# Substitutions in a minibinder against a Turicimonas muris LysR substrate-binding domain

The binder covered a mixed surface on the LysR substrate-binding domain-containing protein of Turicimonas muris: a largely hydrophobic helix face and neighbouring strands, bordered by charged and polar side chains. All structures and outcomes here were computed rather than measured, and every statement about binding rests on a prediction.

Target sequence: MPFFKNLKKIAPNVTLLAESASTAYELKDKVLKNELDLAISFNCGDYPHPLSTYPLDSEPLVLAVGGSVKIEENAFKLVHNKINLPFISADLSGGPSKFFLRHLSQLGIVFENQMQVGSSEAVLSLLRNNCGFAYVFESRCAEEIRSGQVKILPTLLGDVDLGILLLKNKTHTETPAISLMSKLIISTLQNRRLERNHFIERTCLMKRKKF

Starting binder, 73 residues: SSTSTTTVSEPGQTGTAVLTDTIDDDGRRRYELDIEFIIEDDGKRRVRYILLILILDDDGRLIVALSVREESQ

A model of the two together, with the target as the first chain:
């Protein structure tokens, strides 16, 4: 847990703040109501005026199954196919899970059942044990992919990325400090994203689709 | 992991961010931004240090930690 607890510094003018995780919808609502000056959140769609969004980064989403699961490589590309595995999710109401399940429904693909588990670590554990399929961040299973404990299957969606945004309310007057902090965050993370994209273009030819 | 440095300057204000980009032990992408924000006003210099940690967790969740420290010159 990366939260700071009641830490005190001896140095003058030091303030430590601890903040818990919030959902993308909560952050959007708070910025819209001017309860926050800025927020960083995953893209949850529907950002009405006066909200403004600034792309910071994105994380690839992939269809994953256990490495020892016996399944045809193209099973999820076959219209009306039947998948003899459950869909496993940390949050079935989350954007990525709803998006993927809608995609399967539109193709008439059926599967055993839906399972909601308590965390993404629990999802990964079930994948390693060949218990189902999931739609997850590639980075979460990178080591398991290298070791063969988890494998990635193609879909008709192709490459999909979940975006990370900085949110502001255009009608709210910013202090110079908030403005400069926003510019630093945007510039820093966008530069890192460009460096990562160059690496991908040189060593791995994967097409990307935005959420 | 990697690091990068970005500087933004405006009249009387300069900000420098050092980004550390890692994958933590649980396989989550972790960004650490060490920010030095310098404000000069009427010949006075204030320095603000900001540590921002972002962890990209499951299905639309971000974990955010923030620490702010300020010094006057």
């Amino acid at each position: 847990m990366p939260f700071f607890k009641n830490l005190k510094k001896i140095a003058p003018n030091v303030t430590l703040l601890a903040e818990s995780a919030s959902t993308a919808y909560e952050l959007k609502d708070k910025v819209l109501k001017n309860e926050l000056d800025l927020a960083i959140s995953f893209n949850c769609g529907d950002y009405p005026h006066p909200l403004s969004t600034y792309p910071l980064d994105s994380e690839p989403l992939v269809l994953a199954v256990g490495g020892s699961v016996k399944i045809e490589e193209n099973a999820f590309k076959l219209v009306h196919n039947k998948i003899n595995l459950p869909f496993i999710s940390a949050d079935l109401s989350g954007g990525p899970s709803k998006f993927f399940l809608r995609h399967l429904s539109q193709l008439g693909i059926v599967f055993e059942n839906q399972m909601q588990v308590g965390s993404s670590e629990a999802v990964l554990s079930l994948l390693r044990n060949n218990c189902g399929f999931a739609y997850v961040f590639e980075s979460r299973c990178a080591e398991e992919i290298r070791s063969g404990q988890v494998k990635i299957l193609p879909t008709l969606l192709g490459d999909v990325d979940l975006g990370i945004l900085l949110l502001k309310n255009k009608t709210h007057t910013e202090t110079p400090a908030i403005s400069l902090m926003s510019k630093l965050i945007i510039s820093t993370l966008q530069n890192r994203r460009l460096e990562r994209n160059h690496f991908i273009e040189r060593t791995c030819l994967m097409k990307r689709k935005k959420f | 992991s990697s690091t990068s440095t970005t500087t933004v300057s405006e009249p009387g204000q300069t900000g420098t961010a050092v980004l550390t980009d890692t994958i933590d032990d649980d396989g989550r992408r972790r960004y650490e931004l060490d920010i030095e924000f310098i404000i000069e006003d009427d010949g006075k210099r204030r320095v603000r240090y900001i540590l921002l940690i972002l962890i990209l967790d499951d299905d639309g969740r971000l974990i955010v930690a923030l620490s702010v420290r300020e010094e006057s010159q």

In the starting model, the binder's five strands lay over the target helix bearing L180, M181, L184 and T188 and the target strand bearing I40 and F42. Target E59, E121, R140, R192 and R196 lined the edges.

1. D26R, in a binder loop, raised predicted affinity far above that of the start. The aspartate had sat near the like charge of target E121, whereas arginine formed a salt bridge with it and a backbone hydrogen bond to target R140. Binder I23 also gained contact with target S139, and binder G27 with S139 and R140. Turning repulsion into attraction probably outweighed the new arginine's closeness to R140, and D26R was carried forward.

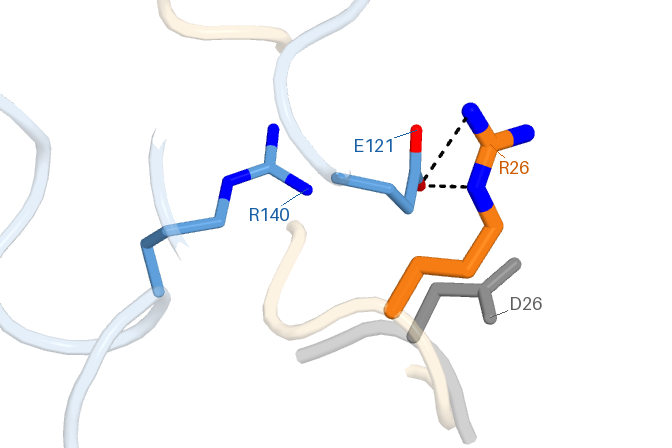
D26R beside target E121 and R140, with the old side chain in gray, the new one in orange and target residues in blue. The close-ups each come from a single predicted structure, whose polar contacts are dashed; the text counts only contacts that most of the models share.

2. V64Y, on the fifth strand, scored far below the best design so far. Valine had rested against target F3 and shared a backbone hydrogen bond with target S20. Tyrosine kept neither contact and only grazed the surface, suggesting that its ring disturbed the pairing of the two backbones.

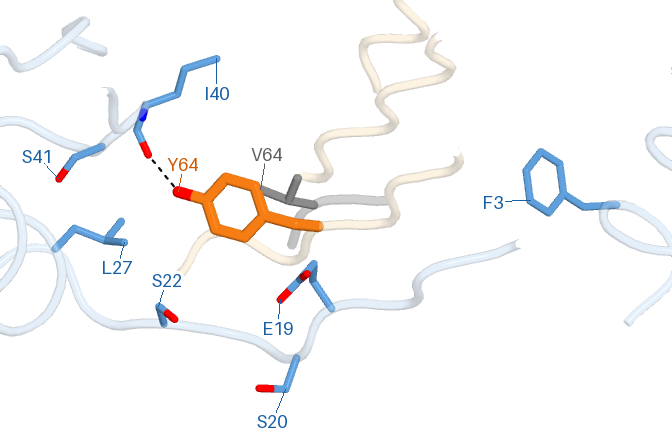
V64Y with target F3, E19, S20, S22 and L27.

3. V8S+G27L, on the first and third strands, was expected to reduce affinity greatly. Binder V8 had packed against target L180, K183 and L184, while the G27 backbone had bonded to target S139 and R140. The variant could not be placed reliably. Lost hydrophobic contact or crowding at the glycine site could each have been responsible.

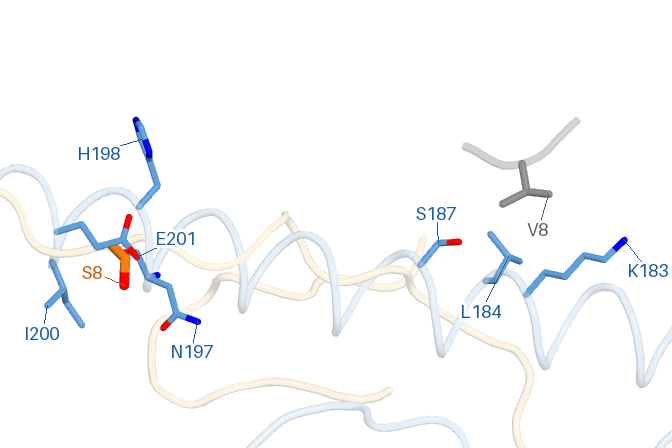
V8S, overlaid on the earlier design's pose, near target K183, L184 and S187.

4. With D58A, in a loop, the modelled interaction became much weaker. Aspartate had hydrogen-bonded to target S120 and the F137 backbone, touched V136 and formed a salt bridge with R140. Alanine merely leaned on R140, so the carboxylate appeared to anchor this polar patch.

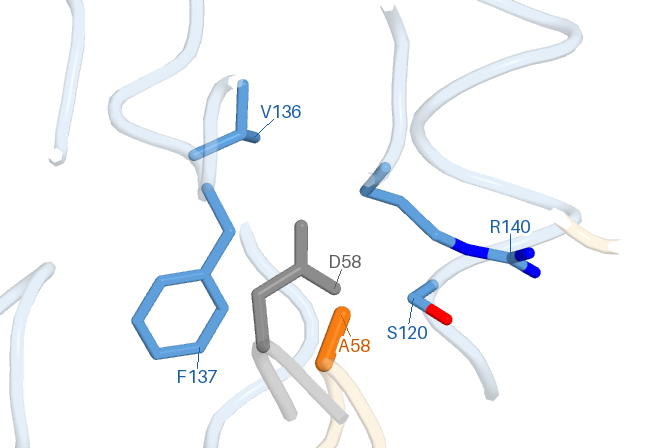
D58A with target S120, V136, F137 and R140.

5. D57W, on the binder's fourth strand, lowered predicted affinity. This aspartate had also made a hydrogen bond to target S120 and a salt bridge to R140. Tryptophan only brushed target S120 and F137, apparently offering too little packing to replace those bonds.

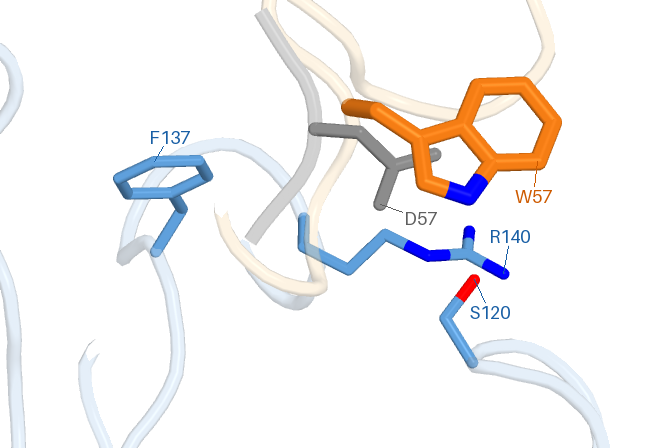
Binder D57W with target S120, F137 and R140.

6. The E10D+G15I variant, altered on the first two strands, was expected to be a far weaker binder. Binder E10 had paired with target K183, and G15 had lain just within reach of target L180 and L184. No dependable binding arrangement emerged. The shorter acid may have missed the lysine, or isoleucine may have crowded the helix.

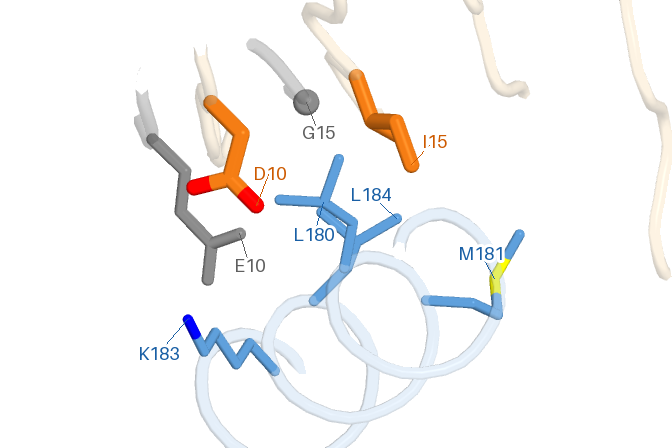
E10D+G15I with target L180, M181, K183 and L184.

7. G15Y alone also scored far below the best design so far. Its position on the target was uncertain, leaving no new contacts to interpret. A plausible inference is that the space between binder position 15 and target L180 and L184 was too small for an aromatic ring.

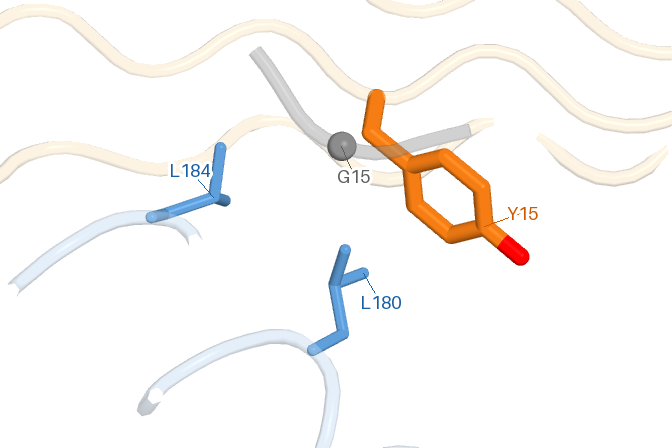
G15Y with target L180 and L184.

8. Predicted affinity was much lower for L54Y, on the fourth strand. Tyrosine kept leucine's contact with target I40 and reached target L189 as well. However, binder D57 lost its salt bridge to target R140, and binder I23 and D58 lost packing contacts. The larger side chain may have shifted the binder at the expense of its polar anchors.

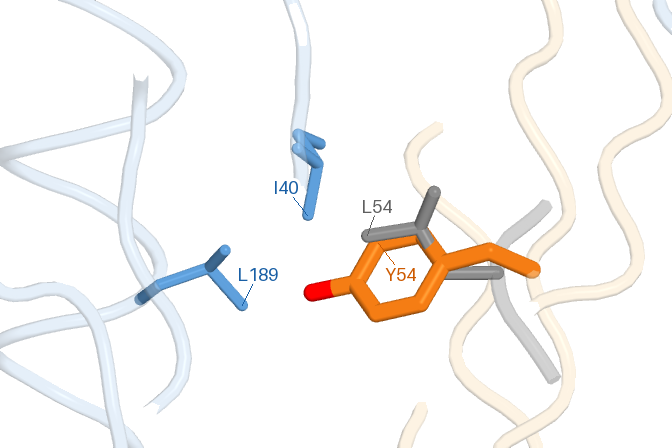
L54Y with target I40 and L189.

9. R29K, on the third strand, weakened the modelled interaction. Arginine had lain against target E59 and formed a salt bridge with it, while lysine lost that pairing and sat near the positive target R196. Keeping the charge was evidently not enough, perhaps because the bridge needed arginine's reach and broad tip.

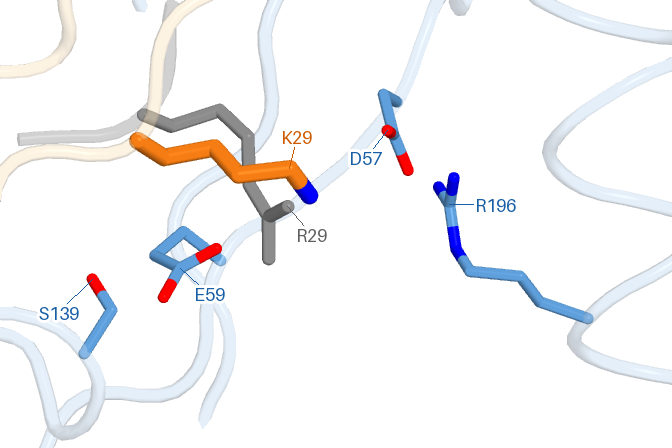
R29K with target D57, E59, S139 and R196.

10. L54R was expected to reduce affinity sharply. Leucine had made a hydrophobic contact with target I40, and the arginine variant found no reliable placement. The likely cost was forcing a long, charged side chain into a nonpolar site.

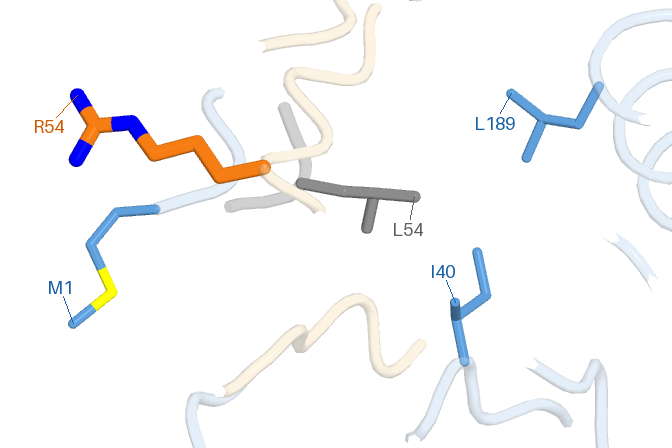
L54R with target M1, I40 and L189.

11. G15L+T16V, on the second strand, gave a far lower predicted affinity. Leucine packed against target L180, M181 and L184, while valine lost threonine's faint contact with L184. Elsewhere, binder T6, I23 and G27 lost contacts with target T188, S139 and R140, respectively. Leucine may have wedged the binder out of position, although its effect was not separated from valine's.

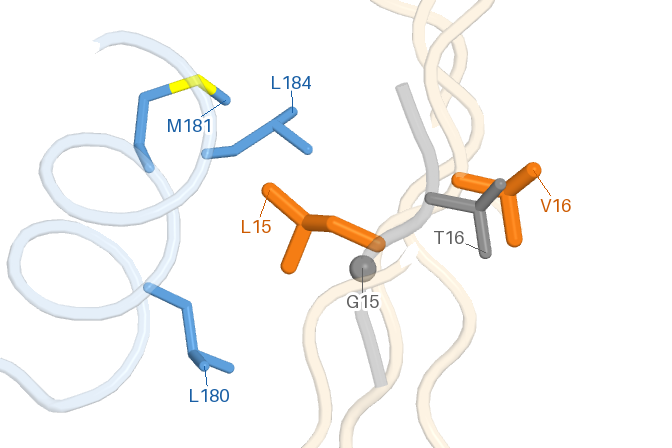
G15L+T16V with target L180, M181 and L184.

12. L54I+L62I, on the fourth and fifth strands, scored above the best design so far. Binder I54 still touched target I40, while I62 kept the contacts with target I40, S41 and F42 and added a backbone hydrogen bond to S22. Isoleucine preserves leucine's size and favors strand geometry, which may have improved the fit. Neither substitution could be credited alone, and both were carried forward with D26R.

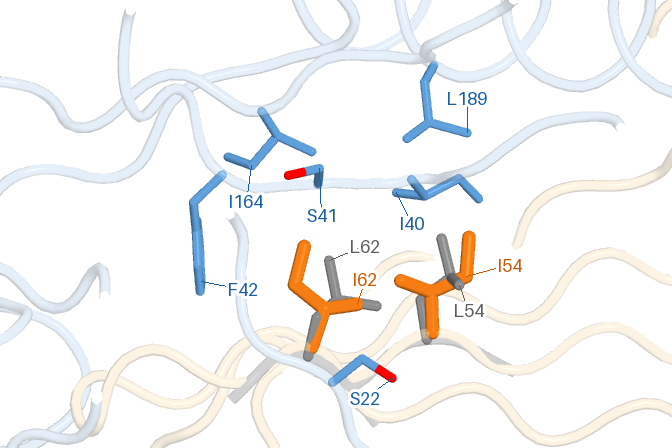
L54I+L62I with target S22, I40, S41 and F42.

13. The I35H variant, changed on the third strand, was expected to be a weaker binder. Histidine retained the contact with target M181 and added L184, but neighbouring binder L33 lost target I185 and L189. A polar ring probably suited this hydrophobic helix face less well than isoleucine did.

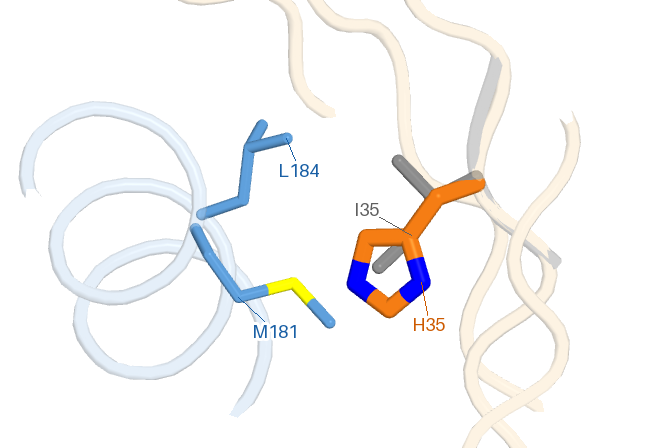
I35H with target M181 and L184.

14. With T14W+V64E, on the second and fifth strands, predicted affinity fell. Tryptophan skimmed target L180 as threonine had, and glutamate kept the backbone bond to target S20. Binder L33 lost contact with target L189, and binder V68 lost its backbone bond to target T15, but the contacts at the substituted sites did not explain the decline.

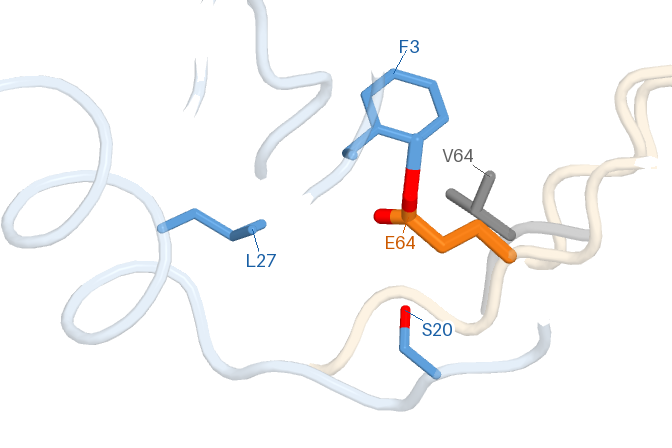
V64E with target F3, S20 and L27.

15. G15A, on the second strand, was expected to enhance affinity. Alanine settled against target L180, which glycine had scarcely reached. Binder E10, I35 and F37 gained packing along the same helix, although L33 lost some. A methyl group seemed to fill a gap too tight for the larger side chains tried there, and G15A was carried forward.

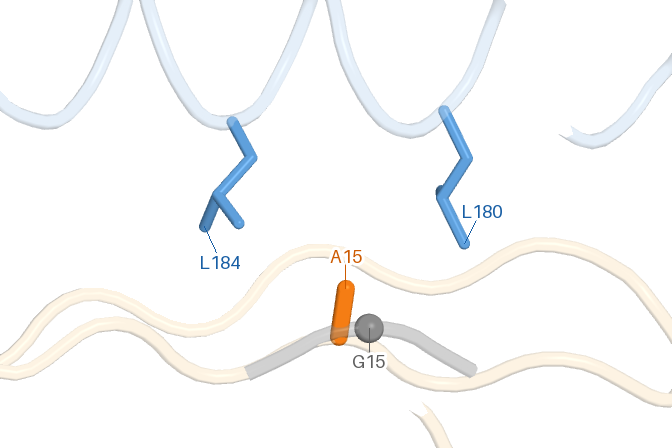
G15A with target L180 and L184.

16. D21Q, further along that strand, made the modelled interaction far weaker. Glutamine still touched target R192 but lost aspartate's salt bridges to both R192 and R196. Binder G27 and D58 also lost hydrogen bonds. Negative charge, more than polarity alone, appeared to matter beside this arginine pair.

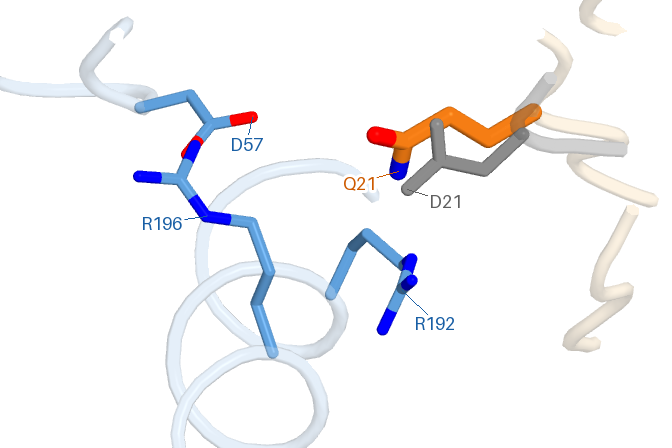
D21Q with target D57, R192 and R196.

17. A17I+L33N, on the second and third strands, scored far below the best design so far. Binder A17 had rested on target L184 and binder L33 on target T188, and the variant yielded no trustworthy model of the complex. Added bulk at position 17, added polarity at 33, or both may have spoiled the fit against the helix.

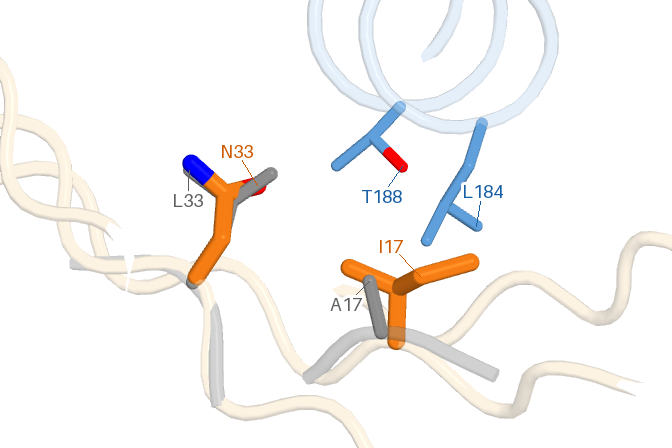
A17I+L33N, overlaid on the earlier design's pose, with target L184 and T188.

The best design overall was variant 15, carrying G15A+D26R+L54I+L62I. Its interface was modelled with confidence, and its predicted affinity was far higher than that of the start.

Final binder: SSTSTTTVSEPGQTATAVLTDTIDDRGRRRYELDIEFIIEDDGKRRVRYILLIIILDDDGRIIVALSVREESQ

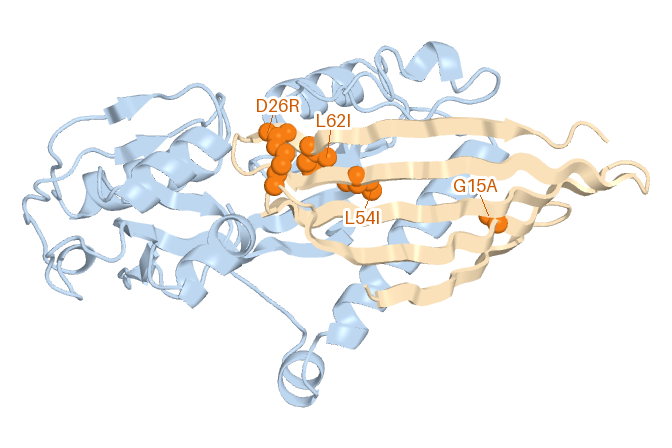
The final complex, with the target in pale blue, the binder in pale orange and the side chains that differ from the start as orange spheres.

Against this target, the predictions favored a closely fitting hydrophobic centre. Binder V8, A17, L19, L33, I35 and F37 covered the target helix, with alanine the best residue tried at position 15. Isoleucines at binder positions 54 and 62, tested together, suited the target strand around I40, and valine remained the preferred residue at 64.

Around that centre, they favored complementary charges: binder R26 facing target E121, binder R29 facing target E59, binder D21 beside target R192 and R196, and binder D57 and D58 at target S120 and R140. They argued against removing these pairings, placing bulky side chains at binder positions 15, 54 or 64, and putting polar or charged groups into the hydrophobic centre. An extra local contact was a poor guide to predicted affinity when it came with losses at the polar anchors.